# Reading a minibinder interface on a DUF4440 protein

The binder covers a largely hydrophobic stretch of β-strands, edged by charged loops, on a DUF4440 domain-containing protein from Ignavibacteria. It is a 63-residue minibinder with two helices and an acidic tail. Every structure and change in binding here is computed, not measured.

Target: MKNLIFLVSILFIGGCMETNDKNLKEKYTEEIKQTDLDFSALSESEGVTKAFIKYSDEDVVMLRDKKFPILGKKELKDYYNARPDDGSILTWYPIKAEAAESGEIGYSFGNWKYKTKDTTLFGNYVSVWRKNSNGEWKYILDGGVTTPAPEEGK

Starting binder: QSLKELARSQFQAMYKLFEEIVKEYDGSSDLESLKESFKDDLEMMAEEAYDDDGDDDDDDFER

Backbone model:
Amino acid sequence: MKNLIFLVSILFIGGCMETNDKNLKEKYTEEIKQTDLDFSALSESEGVTKAFIKYSDEDVVMLRDKKFPILGKKELKDYYNARPDDGSILTWYPIKAEAAESGEIGYSFGNWKYKTKDTTLFGNYVSVWRKNSNGEWKYILDGGVTTPAPEEGK
Amino acid sequence: QSLKELARSQFQAMYKLFEEIVKEYDGSSDLESLKESFKDDLEMMAEEAYDDDGDDDDDDFER
Repeated sequence: MKNLIFLVSILFIGGCMETNDKNLKEKYTEEIKQTDLDFSALSESEGVTKAFIKYSDEDVVMLRDKKFPILGKKELKDYYNARPDDGSILTWYPIKAEAAESGEIGYSFGNWKYKTKDTTLFGNYVSVWRKNSNGEWKYILDGGVTTPAPEEGK
Repeated sequence: QSLKELARSQFQAMYKLFEEIVKEYDGSSDLESLKESFKDDLEMMAEEAYDDDGDDDDDDFER
């Protein structure tokens, strides 16, 4: 009797793991991908300033080439609010994301495009995401590099 | 300093910050795997950085 009750408890736990092809790691990875896509969509529709402030964690660190790091959400707000509105558009898409099984932290990596009046620039980015106390993904690290333009259709 | 060297320095700092953040969680083989994936992706991005002598566009509005 005692061993049978133990086996039923184990099978119940195993049954929960068998109810869906997605595991928790896949679920949280998809959440990060979708959050990053929503972030890019907001940048396109309402501008870089609003998007980068909204999705930032309170303790964000932003790294930029040839610049001192931006430390914390207050500095990030000051940085983006000082940005001129020249009609340039920044968009991106994740190639890859990966979350911890716990859903506490993860990252996304992908390609960005920056269209100005004179040119279009391309690059790669990486963002580290953490859930806040409200269960929302916010980026806590962000950085990237400029690259040559990608080949069309690849 | 070239853009590629700056990118490597940036990503080394980012990886160290990531390691410090992850230390606040219980260690696991999943977290070690996540750190390795992150490191590999940062190294790939550093190798793709545009390195053309450092006189070209310095645009504040990239990611």

Each variant makes swaps in the baseline, the best binder so far. Only a predicted improvement is carried forward.

## 1. Ile21Leu and Val22Trp

Problem: Would Ile21Leu with Val22Trp bind any differently from the baseline?

Solution: Yes, more weakly, by prediction. In the first helix, Leu21 keeps isoleucine's contacts with target Ile105 and Ile140 and adds Leu141, while bulky Trp22 finds no steady partner. Binder Glu48 and Glu62 lose hydrogen bonds. Neither swap can be blamed separately.

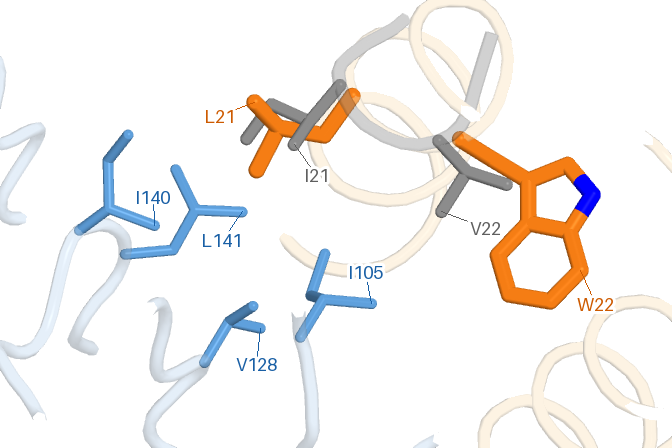
Ile21Leu and Val22Trp (old side chains gray, new orange) near target Ile105, Ile140 and Leu141 (blue). Here and below, any dashes link polar atoms that lie close in one sampled model; a bond that most other predictions lack is treated as absent in the text.

## 2. Arg63Lys

Problem: Is the Arg63Lys variant less or more avid than the baseline?

Solution: Equally avid, as modelled. The terminal arginine sits among target aromatics, forming salt bridges with Asp36 and Asp142. Lysine makes no lasting contact and the pose shifts, so the contacts leave this tolerance unexplained.

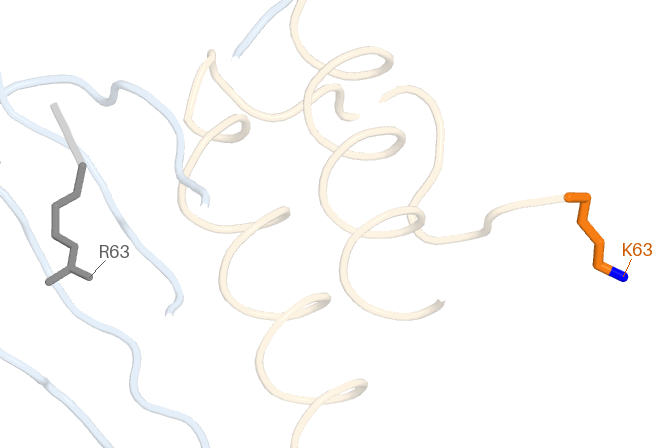
Arg63Lys, with the old binder overlaid on the new pose.

## 3. Met14Asn and Asp60Tyr

Problem: If we introduce Met14Asn and Asp60Tyr, does binding go down?

Solution: Yes, predicted binding drops sharply. In the first helix, Met14 rests against target Leu63, Val126, Leu141 and Asp142; short, polar asparagine only grazes this patch. In the tail, Tyr60 forfeits aspartate's salt bridge to target Lys67. Either loss could matter.

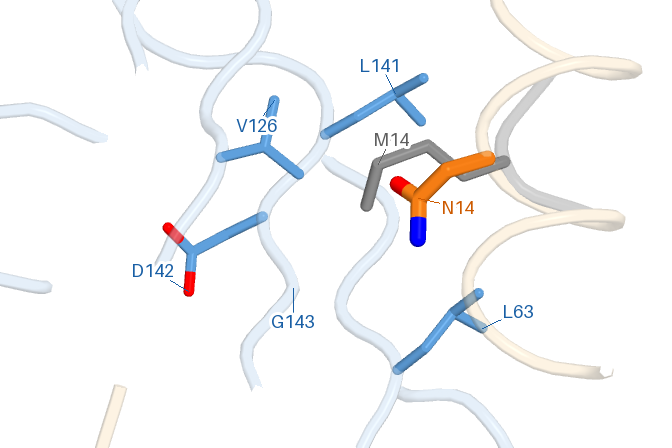
Met14Asn beside target Leu63, Val126 and Leu141.

## 4. Phe61Asp

Problem: How would binding shift with Phe61Asp?

Solution: It would probably not shift, the prediction says. The tail's phenylalanine lies against target Arg83, Pro84 and Tyr114, whereas aspartate just brushes Tyr114. The ring apparently contributes little.

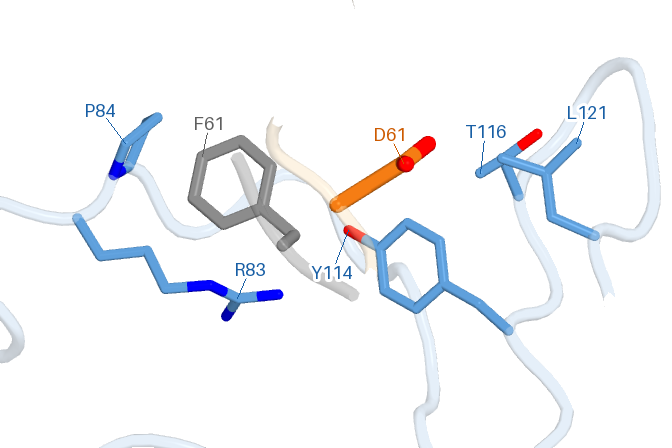
Phe61Asp near target Arg83, Pro84 and Tyr114.

## 5. Ala7Ile and Phe18Trp

Problem: Would Ala7Ile with Phe18Trp change binding?

Solution: Yes, it is predicted to weaken. Position 7 remains marginal at the interface. Further along that helix, Phe18 touches target Ile105 and Val128, but tryptophan keeps only Val128. The larger ring may fit poorly, though it is not tested alone.

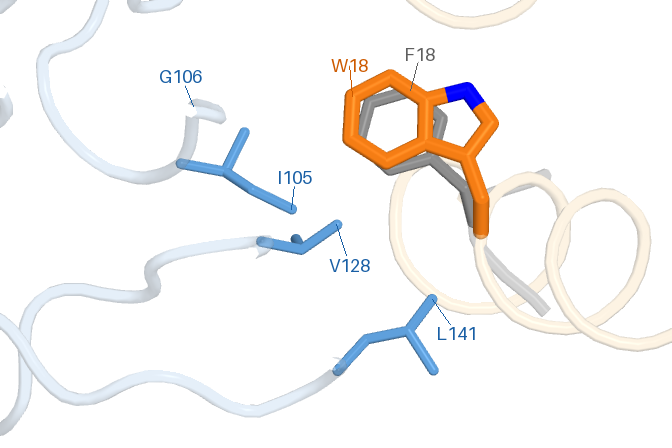
Phe18Trp near target Ile105 and Val128.

## 6. Leu34Phe and Phe38Tyr

Problem: Does the Leu34Phe, Phe38Tyr variant bind less or more avidly?

Solution: Far less avidly, by prediction. In the second helix, Leu34 meets target Glu98, Ala100 and Tyr107, and Phe38 meets Tyr107, Val126 and Val128. Enlarging both may crowd the interface, but the variant's placement is too uncertain to tell.

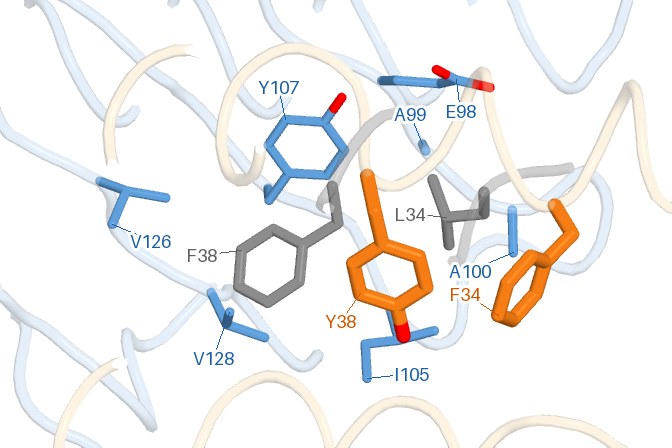
Leu34Phe and Phe38Tyr, overlaid on the earlier pose, near target Tyr107, Val126 and Val128.

## 7. Leu3Tyr

Problem: If we introduce Leu3Tyr, does binding go down?

Solution: No, predicted binding goes up, and this becomes the baseline. At the start of the first helix, both side chains merely skim target Asp65 and Lys66, and binder residues 61 and 62 lose their steady contacts. Nothing here explains the gain.

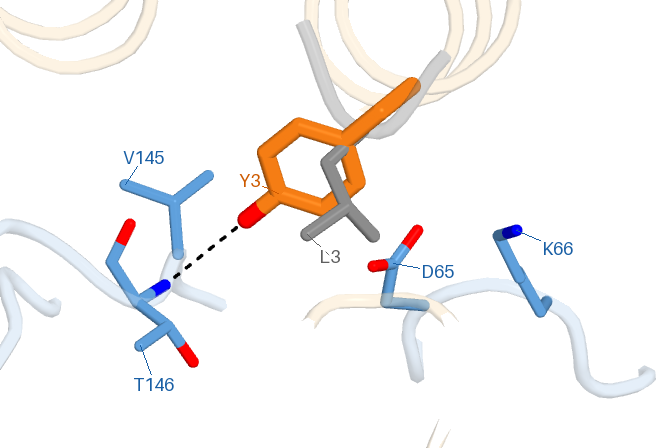
Leu3Tyr near target Asp65 and Lys66.

## 8. Asp41Glu and Phe61Met

Problem: How would binding respond to Asp41Glu with Phe61Met?

Solution: It is expected to weaken. In the second helix, Glu41 retains the salt bridge to target Lys96 but loses aspartate's hydrogen bond to Tyr107, perhaps because it is too long. Met61 gains a backbone hydrogen bond to target Arg64.

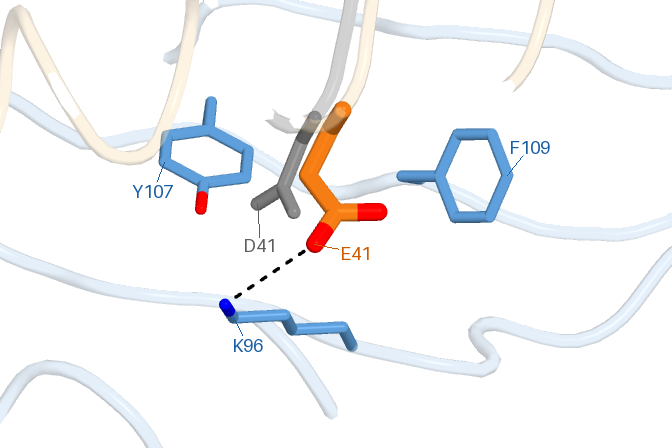
Asp41Glu beside target Lys96, Tyr107 and Phe109.

## 9. Gln10Met and Glu62Pro

Problem: Would Gln10Met with Glu62Pro bind any differently?

Solution: No, essentially the same in the model. Met10 stays against target Leu63 and trades glutamine's hydrogen bond to the Gly144 backbone for packing. Pro62 settles against target Leu90 and Tyr114. Gains and losses may cancel.

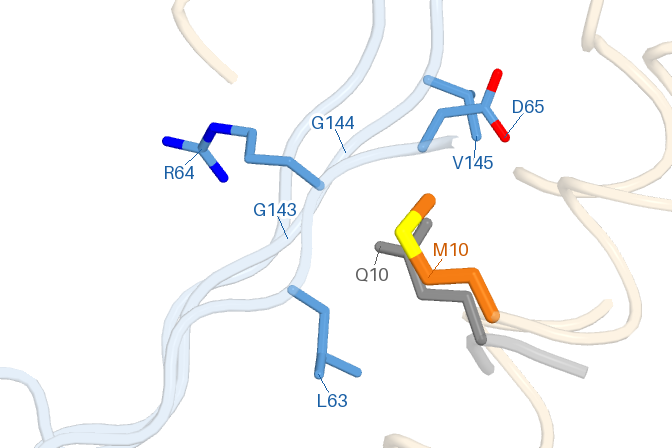
Gln10Met near target Leu63, Arg64 and Gly144.

## 10. Phe38Tyr

Problem: Is the variant with Phe38Tyr alone less or more avid?

Solution: Much less avid, as computed. Position 38 loses its hold on target Tyr107, Val126 and Val128, and the pose moves. The added hydroxyl probably has no room or polar partner there. This swap could suffice to explain variant 6.

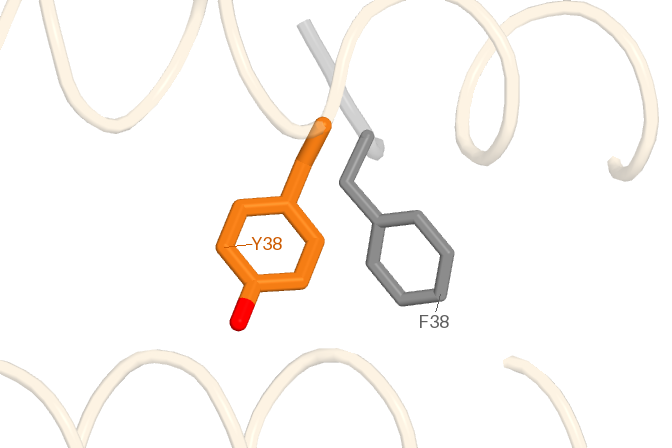
Phe38Tyr, with the old binder overlaid on the new pose.

## 11. Phe61Met

Problem: If we introduce only Phe61Met, does binding go down?

Solution: No, predicted binding holds steady. Methionine reaches target Tyr114, where the baseline's phenylalanine has no firm contact. This points to Asp41Glu as the likely cost in variant 8.

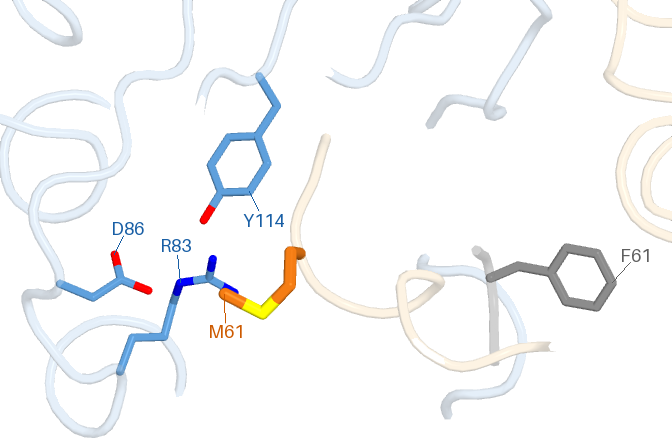
Phe61Met, with the old binder overlaid on the new pose, near target Arg83 and Tyr114.

## 12. Phe61Asp and Glu62Pro

Problem: How would binding shift with Phe61Asp and Glu62Pro?

Solution: No shift is predicted. Both positions start unanchored. Asp61 hydrogen-bonds to target Thr146 but approaches the like-charged Asp65, while Pro62 leans on Trp112 and Tyr114. The tail seems able to rearrange with little consequence.

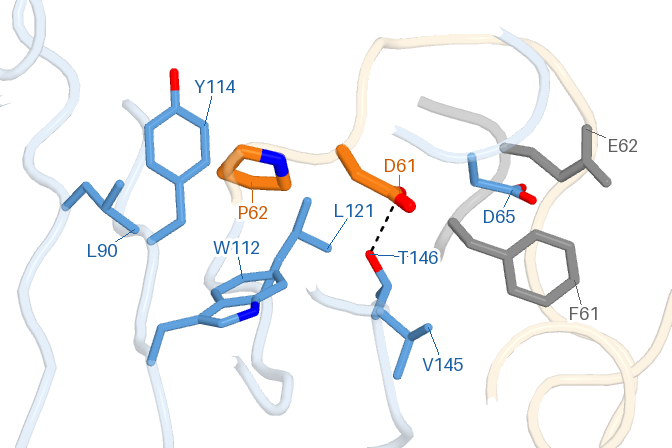
Phe61Asp and Glu62Pro, with the old binder overlaid on the new pose, near target Trp112, Tyr114 and Thr146.

## 13. Met14Ser and Phe61Glu

Problem: Would Met14Ser with Phe61Glu alter binding?

Solution: Yes, modelled binding is weaker. Serine scarcely reaches target Leu63, Val126 and Leu141, which methionine covers, and position 61 stays unengaged. Given that position's tolerance, lost hydrophobic packing at 14 is the likelier cause, echoing variant 3.

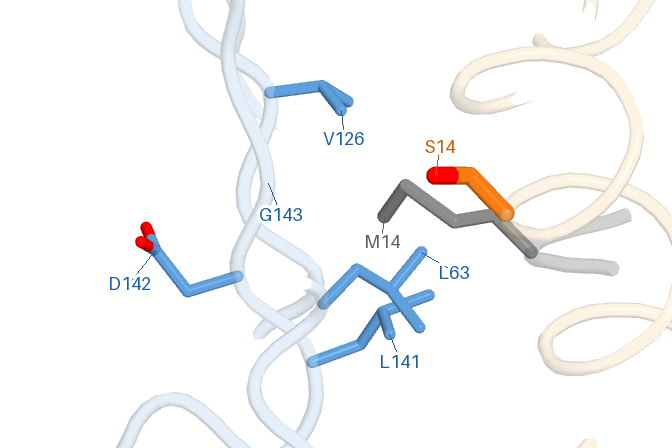
Met14Ser beside target Leu63, Val126 and Leu141.

## 14. Tyr3Pro and Leu6Phe

Problem: Does the Tyr3Pro, Leu6Phe variant bind less or more avidly?

Solution: About equally, by prediction. Pro3 gives up tyrosine's glancing contacts, and position 6 moves from target Lys66 to Asp65. This end of the helix appears to need no specific aromatic contact from position 3.

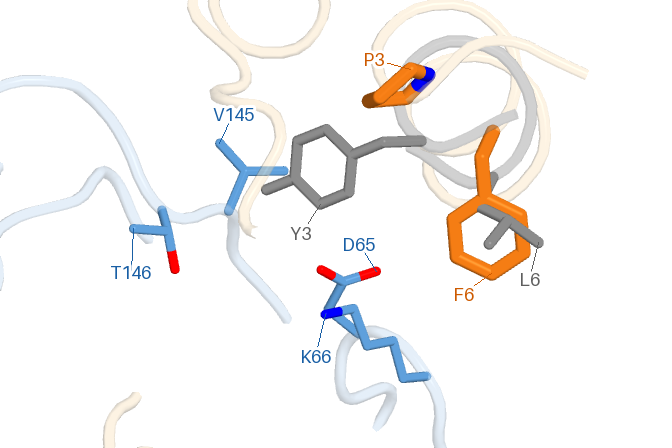
Tyr3Pro and Leu6Phe near target Asp65 and Lys66.

## 15. Asp30Phe and Ser37Arg

Problem: If we introduce Asp30Phe and Ser37Arg, does binding go down?

Solution: Yes, it falls steeply in the prediction, leaving no reliable pose. In the baseline's second helix, Asp30 pairs with target Lys25 and the Glu101 backbone, and Ser37 hydrogen-bonds to Glu98. Phenylalanine cannot make aspartate's bonds, and arginine may be repelled by target Lys96; either could contribute.

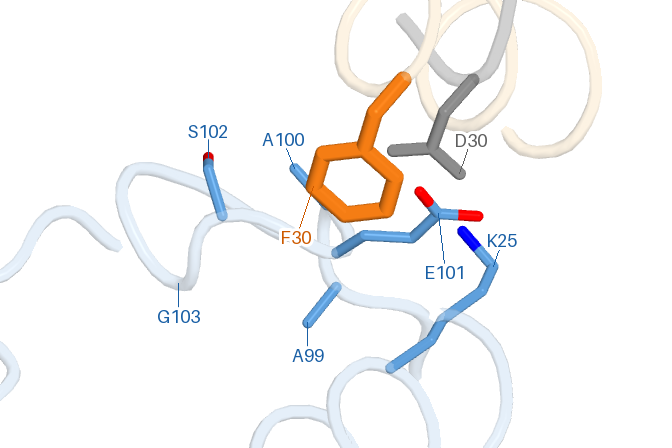
Asp30Phe, overlaid on the earlier pose, near target Lys25 and Glu101.

## 16. Met45Leu and Phe61Ser

Problem: How would binding respond to Met45Leu with Phe61Ser?

Solution: It is predicted to strengthen, making this the baseline. In the second helix, Leu45 keeps methionine's contacts with target Phe109 and Asn124 but drops Val126. Ser61 finds target Val145, and binder Glu62 meets target Tyr114. Leucine's lower flexibility may help, but neither swap is isolated.

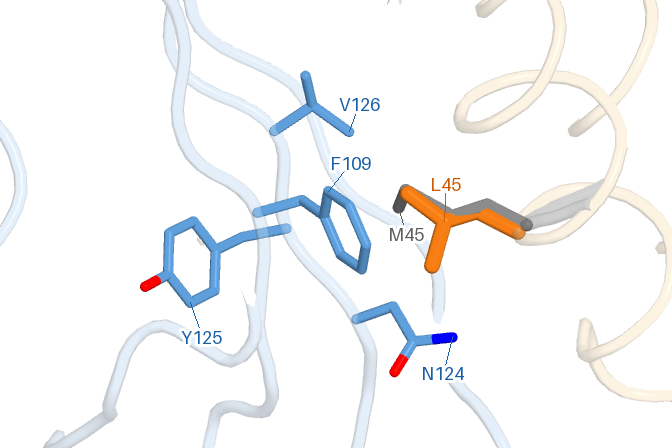
Met45Leu beside target Phe109, Asn124 and Val126.

## 17. Ser37Glu and Arg63Lys

Problem: Would Ser37Glu with Arg63Lys bind any differently?

Solution: No, predicted binding is essentially unchanged. Glu37 replaces serine's hydrogen bonds with a salt bridge to target Lys96, but sits near the like-charged Glu98. This time Lys63 stays among the target's aromatics and keeps arginine's salt bridge to Asp142.

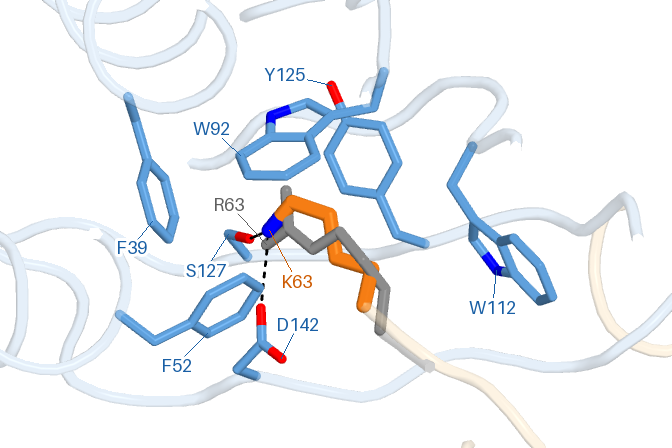
Arg63Lys among target Phe52, Trp92, Trp112 and Asp142.

## 18. Ile21Thr and Leu42Tyr

Problem: Is the Ile21Thr, Leu42Tyr variant less or more avid?

Solution: Far less avid, as modelled. Smaller, polar Thr21 keeps target Ile105 but loses Ile140. Tyr42 still meets target Val126, while binder Phe11 loses it, suggesting crowding. Their separate effects are unknown.

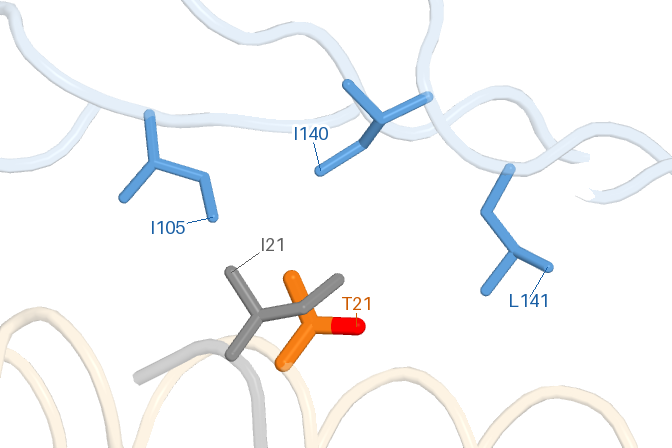
Ile21Thr near target Ile105, Ile140 and Leu141.

## What this target wants

The best design by prediction is variant 16, carrying Leu3Tyr, Met45Leu and Phe61Ser.

Final binder: QSYKELARSQFQAMYKLFEEIVKEYDGSSDLESLKESFKDDLEMLAEEAYDDDGDDDDDDSER

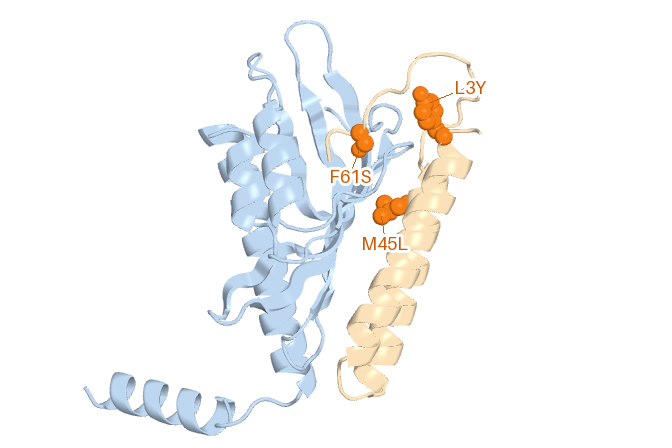
The final complex, with the target pale blue, the binder pale orange and changed side chains as orange spheres.

The predictions favor a closely fitted hydrophobic face: binder Met14, Phe18, Ile21, Leu34, Phe38, Leu42 and Leu45 over the target strands bearing Ile105, Tyr107, Phe109, Val126, Val128 and Leu141. They most clearly disfavor tyrosine at 38. Paired swaps also caution against small polar residues at 14 and 21, and larger rings at 18 and 42.

At the rim, they favor keeping binder Asp41 between target Lys96 and Tyr107 and, less certainly, Asp30 by target Lys25. Binder position 63 accepts arginine or lysine, and positions 61 and 62 tolerate varied chemistry. Tyrosine is favored over leucine at 3, for reasons the contacts do not reveal.